Biochemist: The target is a corrinoid adenosyltransferase from Prevotellaceae, and the binder is a 74-residue minibinder.

Target sequence: MKLYTRHGDTGQTTLVGGKRVMKDDIRIAVCGDLDELNAHIGMLLSFGVPERELNVLIRVQQQLFHIGGELSNPDFAMPSHLTAADIAQLEQCVDTLQKETPEPETFVLPGGCTAAAESHVCRTVARRAERSIVAMSHEYRVEPLILQFINRLSDYFFVLALNLNFITSIDEKKLYITCK

Starting binder: GYDDPEEREQAQREASMAFFEAAYAAAGEAKSDEEFVALMREAQKKYIKEFGLEPEDMKPTDDQILFLFDVFGQ

A model of the two together, with the target as the first chain:
């Protein structure tokens, strides 16, 4: 039995048993978006964050890896790994940062110190991953806690970016829209 | 085996997480579909034993295994 044939040059794969999986399969796109997000979190960590947030982000990286595994095989009879407690823990992390961070008075352009700028990249990549997971949910069963986690994670990256600029005394780029 | 369904479900979750971690590692190592499937069948046997599961608790098809290769292998 031929286990696999590779037709990647045409954007298709041919599997034993006659099924084809396109490289644009929504499950592949979701896993790629989660992998990209995870890599950007690795870059954020390399720029430096406070130890509390470093511990949060390492846990998030592990959770994202397992979410990717779960979403790659939705028909594989395995229970979901996320719990309501995981969501609540992330929400507590957001709330803690929010209490420690002044609320912006106006629009905040993404930027500031290097770590804050990368946290904004993580935020936007998380939002794209969320859209891909929603698209996947139209065709495959997706644990609702996964969508809650990704949505809350983008809130975490937003408030983290604000906090990183605050603790490094960086003025946000809120007026650059109107100036050259 | 497990008598308590919740304990069995937790063991399946842990085995599944270990299996996906093994798939990520194997995708970086394997040079062919055949090699990847072989590595994952060894991981399957290992984790069924390690987590006290029955073979029917963890029964990925070859197609499901090869999909992981596509996801993790670039």
């Amino acid at each position: 039995m031929k286990l696999y044939t590779r037709h990647g040059d045409t954007g298709q794969t041919t599997l034993v048993g006659g099924k084809r999986v396109m490289k644009d399969d929504i499950r592949i796109a979701v896993c790629g978006d989660l992998d990209e997000l995870n890599a950007h979190i690795g870059m954020l960590l390399s720029f430096g964050v406070p130890e509390r947030e470093l511990n949060v982000l390492i846990r998030v990286q592990q959770q994202l890896f397992h979410i990717g595994g779960e979403l790659s095989n939705p028909d594989f009879a395995m229970p979901s790994h996320l719990t309501a407690a995981d969501i609540a823990q992330l929400e507590q992390c957001v709330d803690t940062l929010q209490k420690e961070t002044p609320e912006p008075e106006t629009f905040v352009l993404p930027g500031g110190c290097t770590a804050a700028a990368e946290s904004h990249v993580c935020r936007t990549v998380a939002r794209r991953a969320e859209r891909s997971i929603v698209a996947m949910s139209h065709e495959y069963r997706v644990e609702p806690l996964i969508l809650q986690f990704i949505n809350r994670l983008s809130d975490y990256f937003f408030v983290l970016a604000l906090n990183l600029n605050f603790i490094t005394s960086i003025d946000e780029k809120k007026l650059y829209i109107t100036c050259k | 085996g497990y008598d308590d369904p919740e304990e069995r479900e937790q063991a399946q979750r842990e085995a599944s997480m270990a299996f996906f971690e093994a798939a990520y590692a194997a995708a970086g190592e394997a040079k062919s579909d055949e090699e990847f499937v072989a590595l994952m069948r060894e991981a399957q046997k290992k984790y069924i034993k390690e987590f006290g599961l029955e073979p029917e608790d963890m029964k990925p098809t070859d197609d499901q295994i090869l999909f992981l290769f596509d996801v993790f292998g670039q």

What is the site like?

Structural biologist: It combines target helices, around Arg27 to Cys31 and Phe65 to Ser72, with loops bearing Leu15, Val16, Phe76, Met78, Pro79 and His81. All the structures and binding outcomes here are computed predictions, not measurements.

Biochemist: What happens in the first round, with Glu9Phe/Met17Leu?

Structural biologist: In the binder's first helix, Glu9 rests against target Pro79, and Met17 against His66 and His81. The pair is predicted to weaken binding. No reliable bound arrangement emerges, so I cannot describe new contacts or separate the two effects.

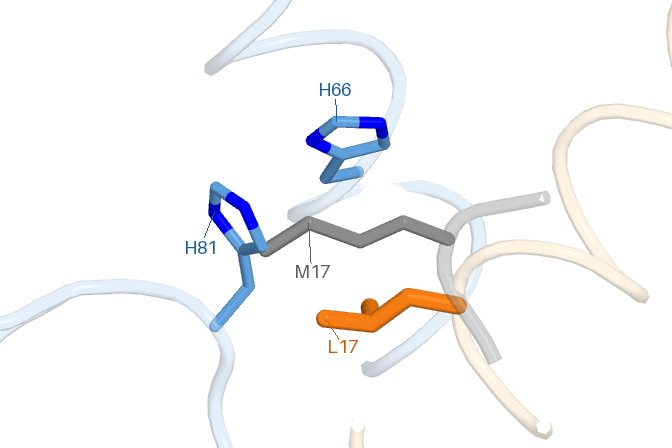
Met17Leu near target His66 and His81, with the old side chain gray, the new one orange and target residues blue. Each close-up shows one of several predicted models, with close polar atoms joined by dashes; the text counts only contacts that most of the models share.

Biochemist: And Met17His alone?

Structural biologist: Replacing that same methionine, beside target His66 and His81, gives a poorer predicted binder whose placement is uncertain. A rigid, polar ring may fit between those histidines less easily than a flexible chain.

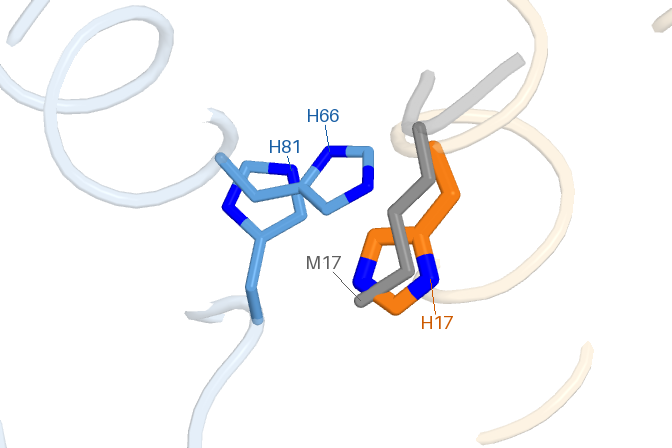
Met17His beside target His66 and His81.

Biochemist: What about Glu21Leu/Val37Trp?

Structural biologist: Binder Glu21, in the first helix, touches target Phe65 and hydrogen-bonds to His66. Val37, in the second, has no consistent target contact. Predicted affinity decreases, and the complex is poorly defined. Leucine cannot make that hydrogen bond, a plausible cost, although the bulky tryptophan could also contribute.

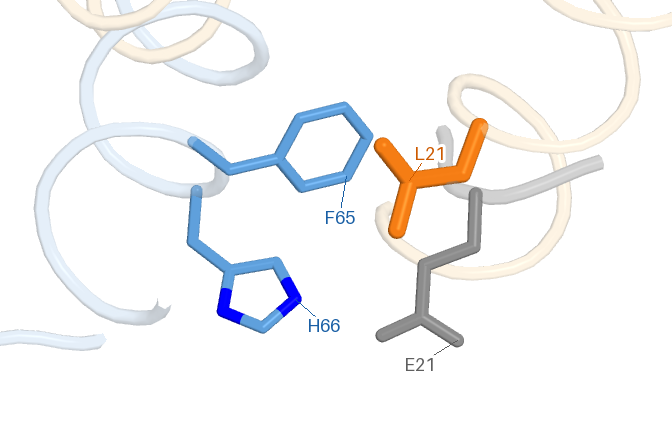
Glu21Leu, overlaid on the parent's pose, with target Phe65 and His66.

Biochemist: How does Phe20Asn/Gln64Arg fare?

Structural biologist: Phe20, on the binder's first helix, covers target Gly69, Glu70 and Phe76, while Gln64, on the third, grazes Asn73, Asp75 and Phe76. The variant ranks lower, with no dependable docking geometry. Either losing the ring or adding a long, charged side chain might be responsible.

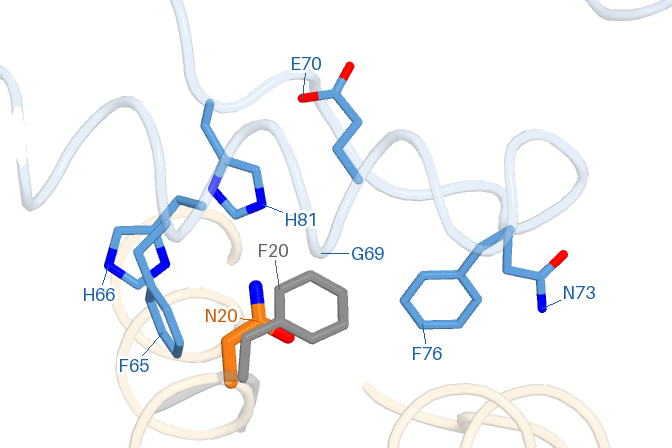
Phe20Asn among target residues including Gly69, Glu70 and Phe76.

Biochemist: What does Gln12Leu/Arg13Val do?

Structural biologist: These first-helix residues face a target loop, Gln12 at Met78 and Pro79, and Arg13 at Pro79, Ser80 and His81. Predicted binding is about the same, so the starting design remains the parent sequence. Both replacements reach Pro79, and the valine also keeps His81, suggesting that nonpolar contact can suffice here.

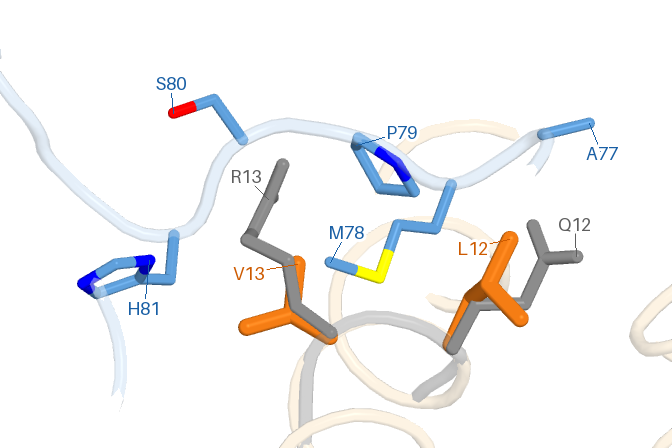
Gln12Leu/Arg13Val along the target loop from Ala77 to His81.

Biochemist: And Phe67Met?

Structural biologist: Binder Phe67, in the third helix, lies against target Val21, Arg27, Ile28 and Ser72. Predicted affinity increases greatly, and this becomes the parent sequence. Met67 keeps the latter three partners and exchanges Val21 for Asn73. The backbone of binder Gln64 gains a hydrogen bond to Asn73, while Arg13 loses target Ser80. Methionine is hydrophobic but flexible, which may let the helix settle more favorably than the rigid ring allows.

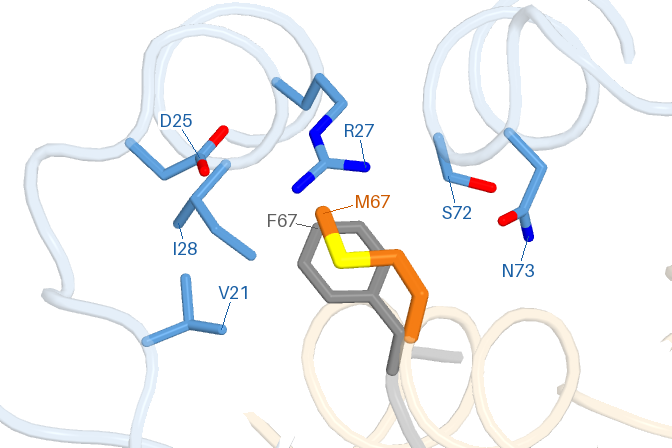
Phe67Met with target Val21, Arg27, Ile28, Ser72 and Asn73.

Biochemist: On that parent, what comes of Asp63His?

Structural biologist: Asp63, also in the third helix, touches target Val16 and hydrogen-bonds to the backbone of Gly17. Predicted binding is weaker, so the edit is dropped. The histidine meets target Leu15 instead. Losing the hydrogen bond or the negative charge may outweigh the contacts gained by binder Arg13 with Ser80 and by Phe20 with Phe65.

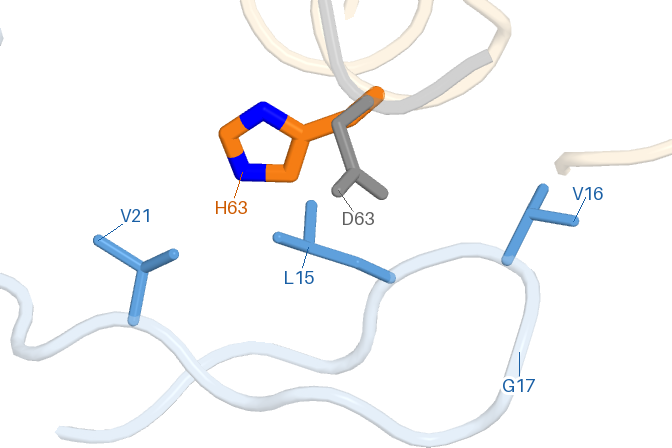
Asp63His near target Leu15, Val16 and Gly17.

Biochemist: What is the effect of Ser16Met?

Structural biologist: Ser16, in the first helix, contacts target Met78 and hydrogen-bonds to His81. The variant ranks about level with the parent and is not kept. Met16 spans target Phe76 and Met78, while binder Arg13 picks up Pro79 and Phe20 picks up Phe65. Added nonpolar contact may simply offset the lost hydrogen bond.

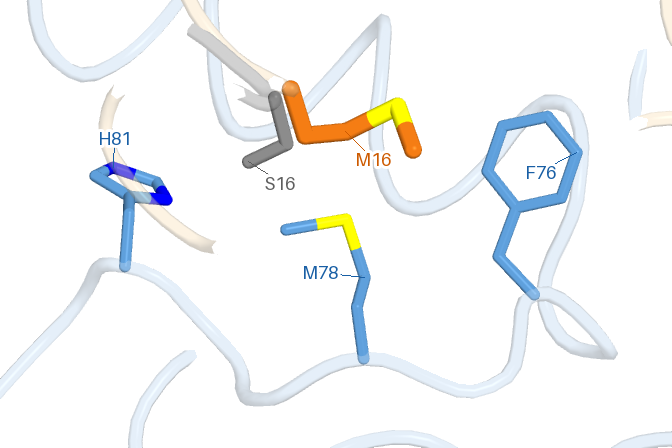
Ser16Met with target Phe76, Met78 and His81.

Biochemist: And the combination Ser16Met/Lys59Ser?

Structural biologist: Ser16 starts with those same partners, and Lys59, in a binder loop, has no lasting target contact. Again predicted affinity hardly moves, and the parent stays. The previous round's new contacts recur, and binder Gln12 also meets target Met78. Ser59 finds no steady partner, consistent with its adding little.

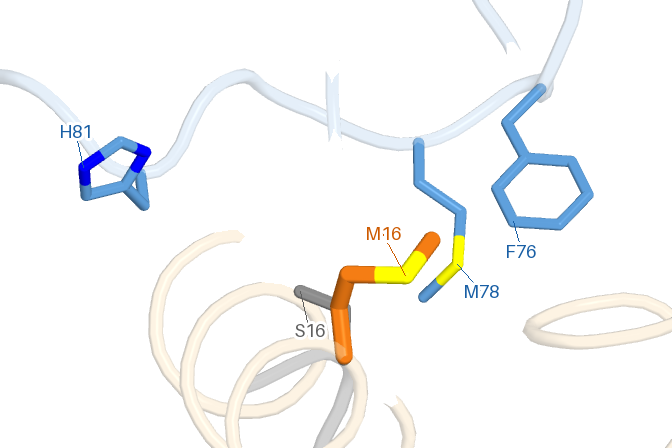
Ser16Met in the double variant, beside target Phe76, Met78 and His81.

Biochemist: What about Gln74Glu, at the binder's C-terminus?

Structural biologist: Gln74 has no stable partner on the target. Predicted binding is essentially unchanged, and the edit is left behind. Glu74 does form a salt bridge with target Lys23, and binder Gln12 gains Met78. A charge pair at a chain end may barely repay the cost of shedding water and losing mobility.

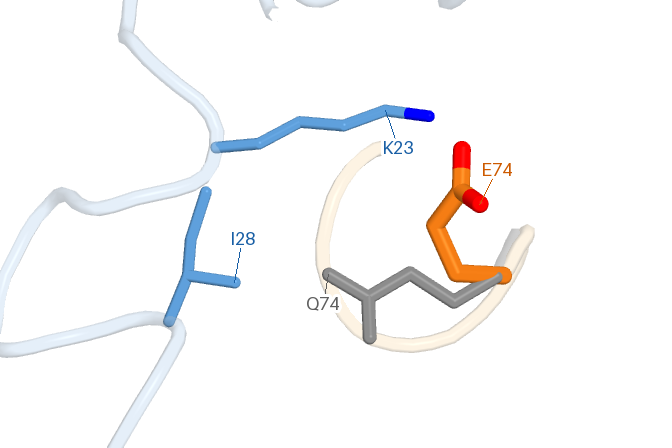
Gln74Glu with target Lys23 and Ile28.

Biochemist: How does Phe72Tyr compare?

Structural biologist: Phe72, in the third helix, leans on target Phe65. The tyrosine version ranks about the same and is not adopted. It preserves that contact, though binder Val71 loses target Ser72. The shared ring probably does the work, with no evident benefit from the hydroxyl.

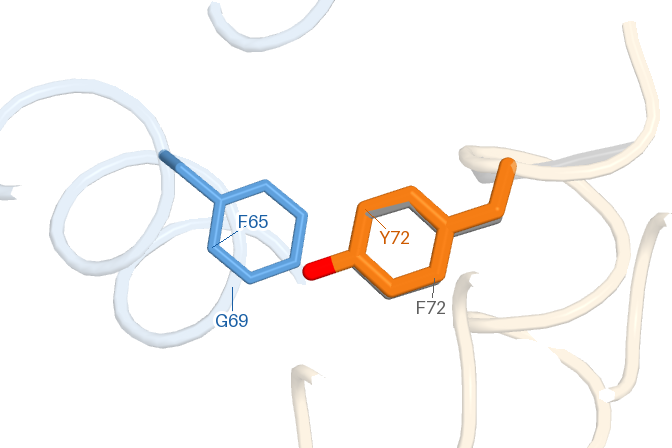
Phe72Tyr beside target Phe65 and Gly69.

Biochemist: What happens with Phe20His/Lys59Ser?

Structural biologist: In this parent, binder Phe20 touches target Gly69, Glu70, Phe76 and His81, while Lys59 has no regular partner. The pair is predicted to strengthen binding, and both edits carry forward. His20 sits against Gly69, and Ser59 just brushes Phe76. Binder Glu21 gains packing against His66, while Ser16 largely loses Met78.

These contacts do not readily explain the gain. Histidine keeps a flat ring, unlike the earlier asparagine, and its polarity might suit the nearby Glu70. Lys59Ser added little before, but neither edit is tested alone.

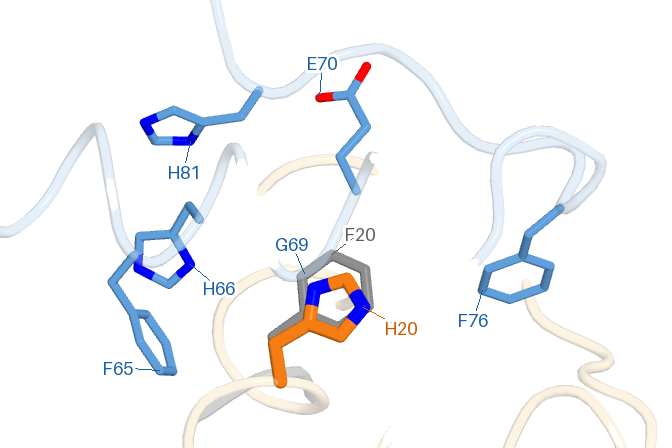
Phe20His with target Phe65, Gly69, Glu70, Phe76 and His81.

Biochemist: And Ser16Met/Met17Ala?

Structural biologist: Binder Ser16 now only skims target Met78, and Met17 contacts His66 and His81. This is a better predicted binder and becomes the parent sequence. Met16 reaches Phe76 and Met78, Ala17 retains His66, and binder Arg13 gains target Thr83. Since Ser16Met was neutral earlier, shrinking its neighbor may let it pack to better effect. Alanine could also help independently, and the parent has changed, so the credit stays with the pair.

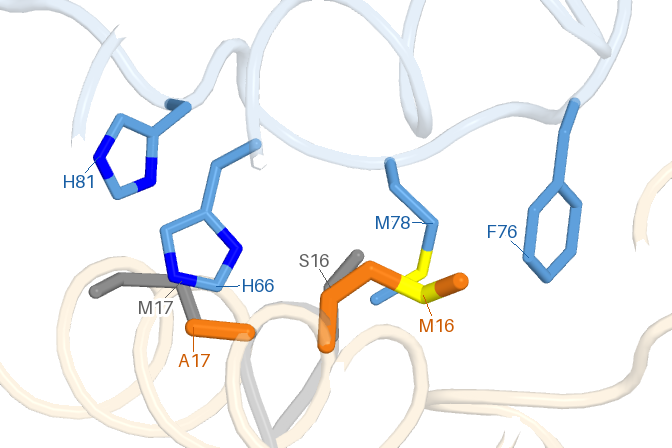
Ser16Met/Met17Ala against target His66, Phe76, Met78 and His81.

Biochemist: What does Asp4Asn/Ala17Tyr do?

Structural biologist: Asp4, in a binder loop, makes no persistent target contact, and Ala17 touches target His66. Predicted affinity decreases sharply, so neither edit stays. Asn4 remains unengaged. Tyr17 contacts His66 and His81, but binder Glu21 loses its hydrogen bond to His66, and Arg13 loses Thr83. I suspect that the large ring crowds this patch, though its effect is not isolated.

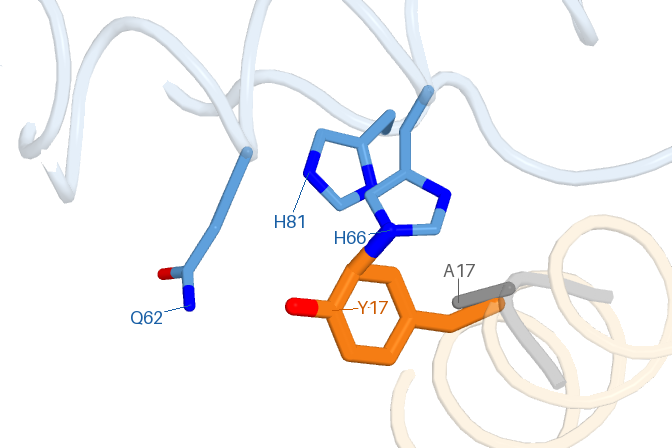
Ala17Tyr with target Gln62, His66 and His81.

Biochemist: And Asp63Tyr?

Structural biologist: Binder Asp63 has only glancing contact with target Leu15 and Val16 in this parent. The variant ranks far lower and cannot be placed with confidence, so it is discarded. Histidine also ranked lower here, which suggests that small size or negative charge matters, perhaps for the binder's own helix, even when direct contact is light.

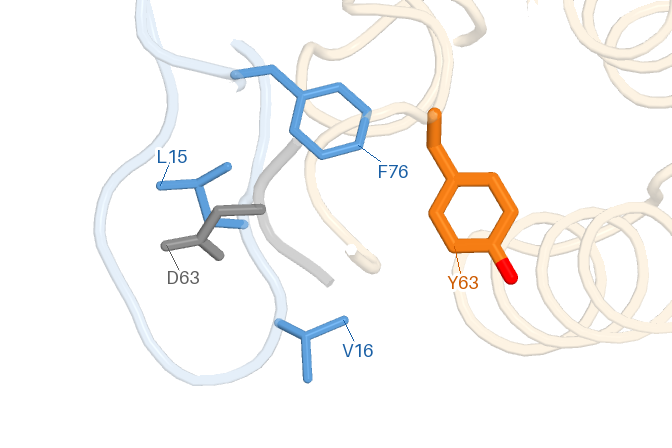
Asp63Tyr, overlaid on the parent's pose, with target Leu15, Val16 and Phe76.

Biochemist: Which design ranks highest overall?

Structural biologist: The one carrying Ser16Met/Met17Ala/Phe20His/Lys59Ser/Phe67Met. Its predicted binding is far stronger than the starting design's, and its interface is modelled with confidence.

Final binder: GYDDPEEREQAQREAMAAFHEAAYAAAGEAKSDEEFVALMREAQKKYIKEFGLEPEDMSPTDDQILMLFDVFGQ

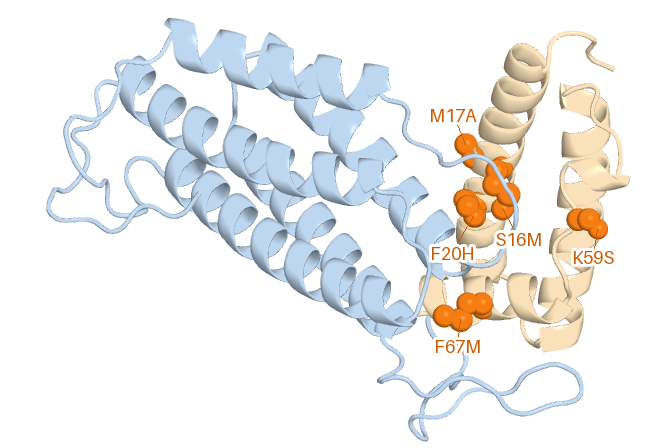
The whole final complex, with the target pale blue, the binder pale orange and side chains that differ from the start as orange spheres.

Biochemist: So what does this target want from a binder?

Structural biologist: Most clearly, the predictions favor flexible methionine over phenylalanine at binder position 67, against target Val21, Arg27, Ile28, Ser72 and Asn73. Nearby, either phenylalanine or tyrosine at 72 serves target Phe65, and the binder backbone at 64 hydrogen-bonds to Asn73. Binder Asp33 and Asp70 form salt bridges with target Arg20, while Tyr24, Leu66 and Val71 add packing, though no round tests those five.

On the first helix, the predictions favor methionine at 16, against target Phe76 and Met78, paired with a small alanine at 17 beside His66. They also favor histidine at 20, over Phe65 and Gly69, in company with serine at 59, and keeping glutamate at 21 to hydrogen-bond with His66. Positions 12 and 13 tolerate nonpolar replacements.

They argue against rings at binder positions 17 and 63 and, less certainly because the edits come in pairs, against leucine at 17 or 21 and asparagine at 20. An extra contact, such as the terminal salt bridge, need not improve predicted binding; side chains that fit without disturbing their neighbors appear to matter more.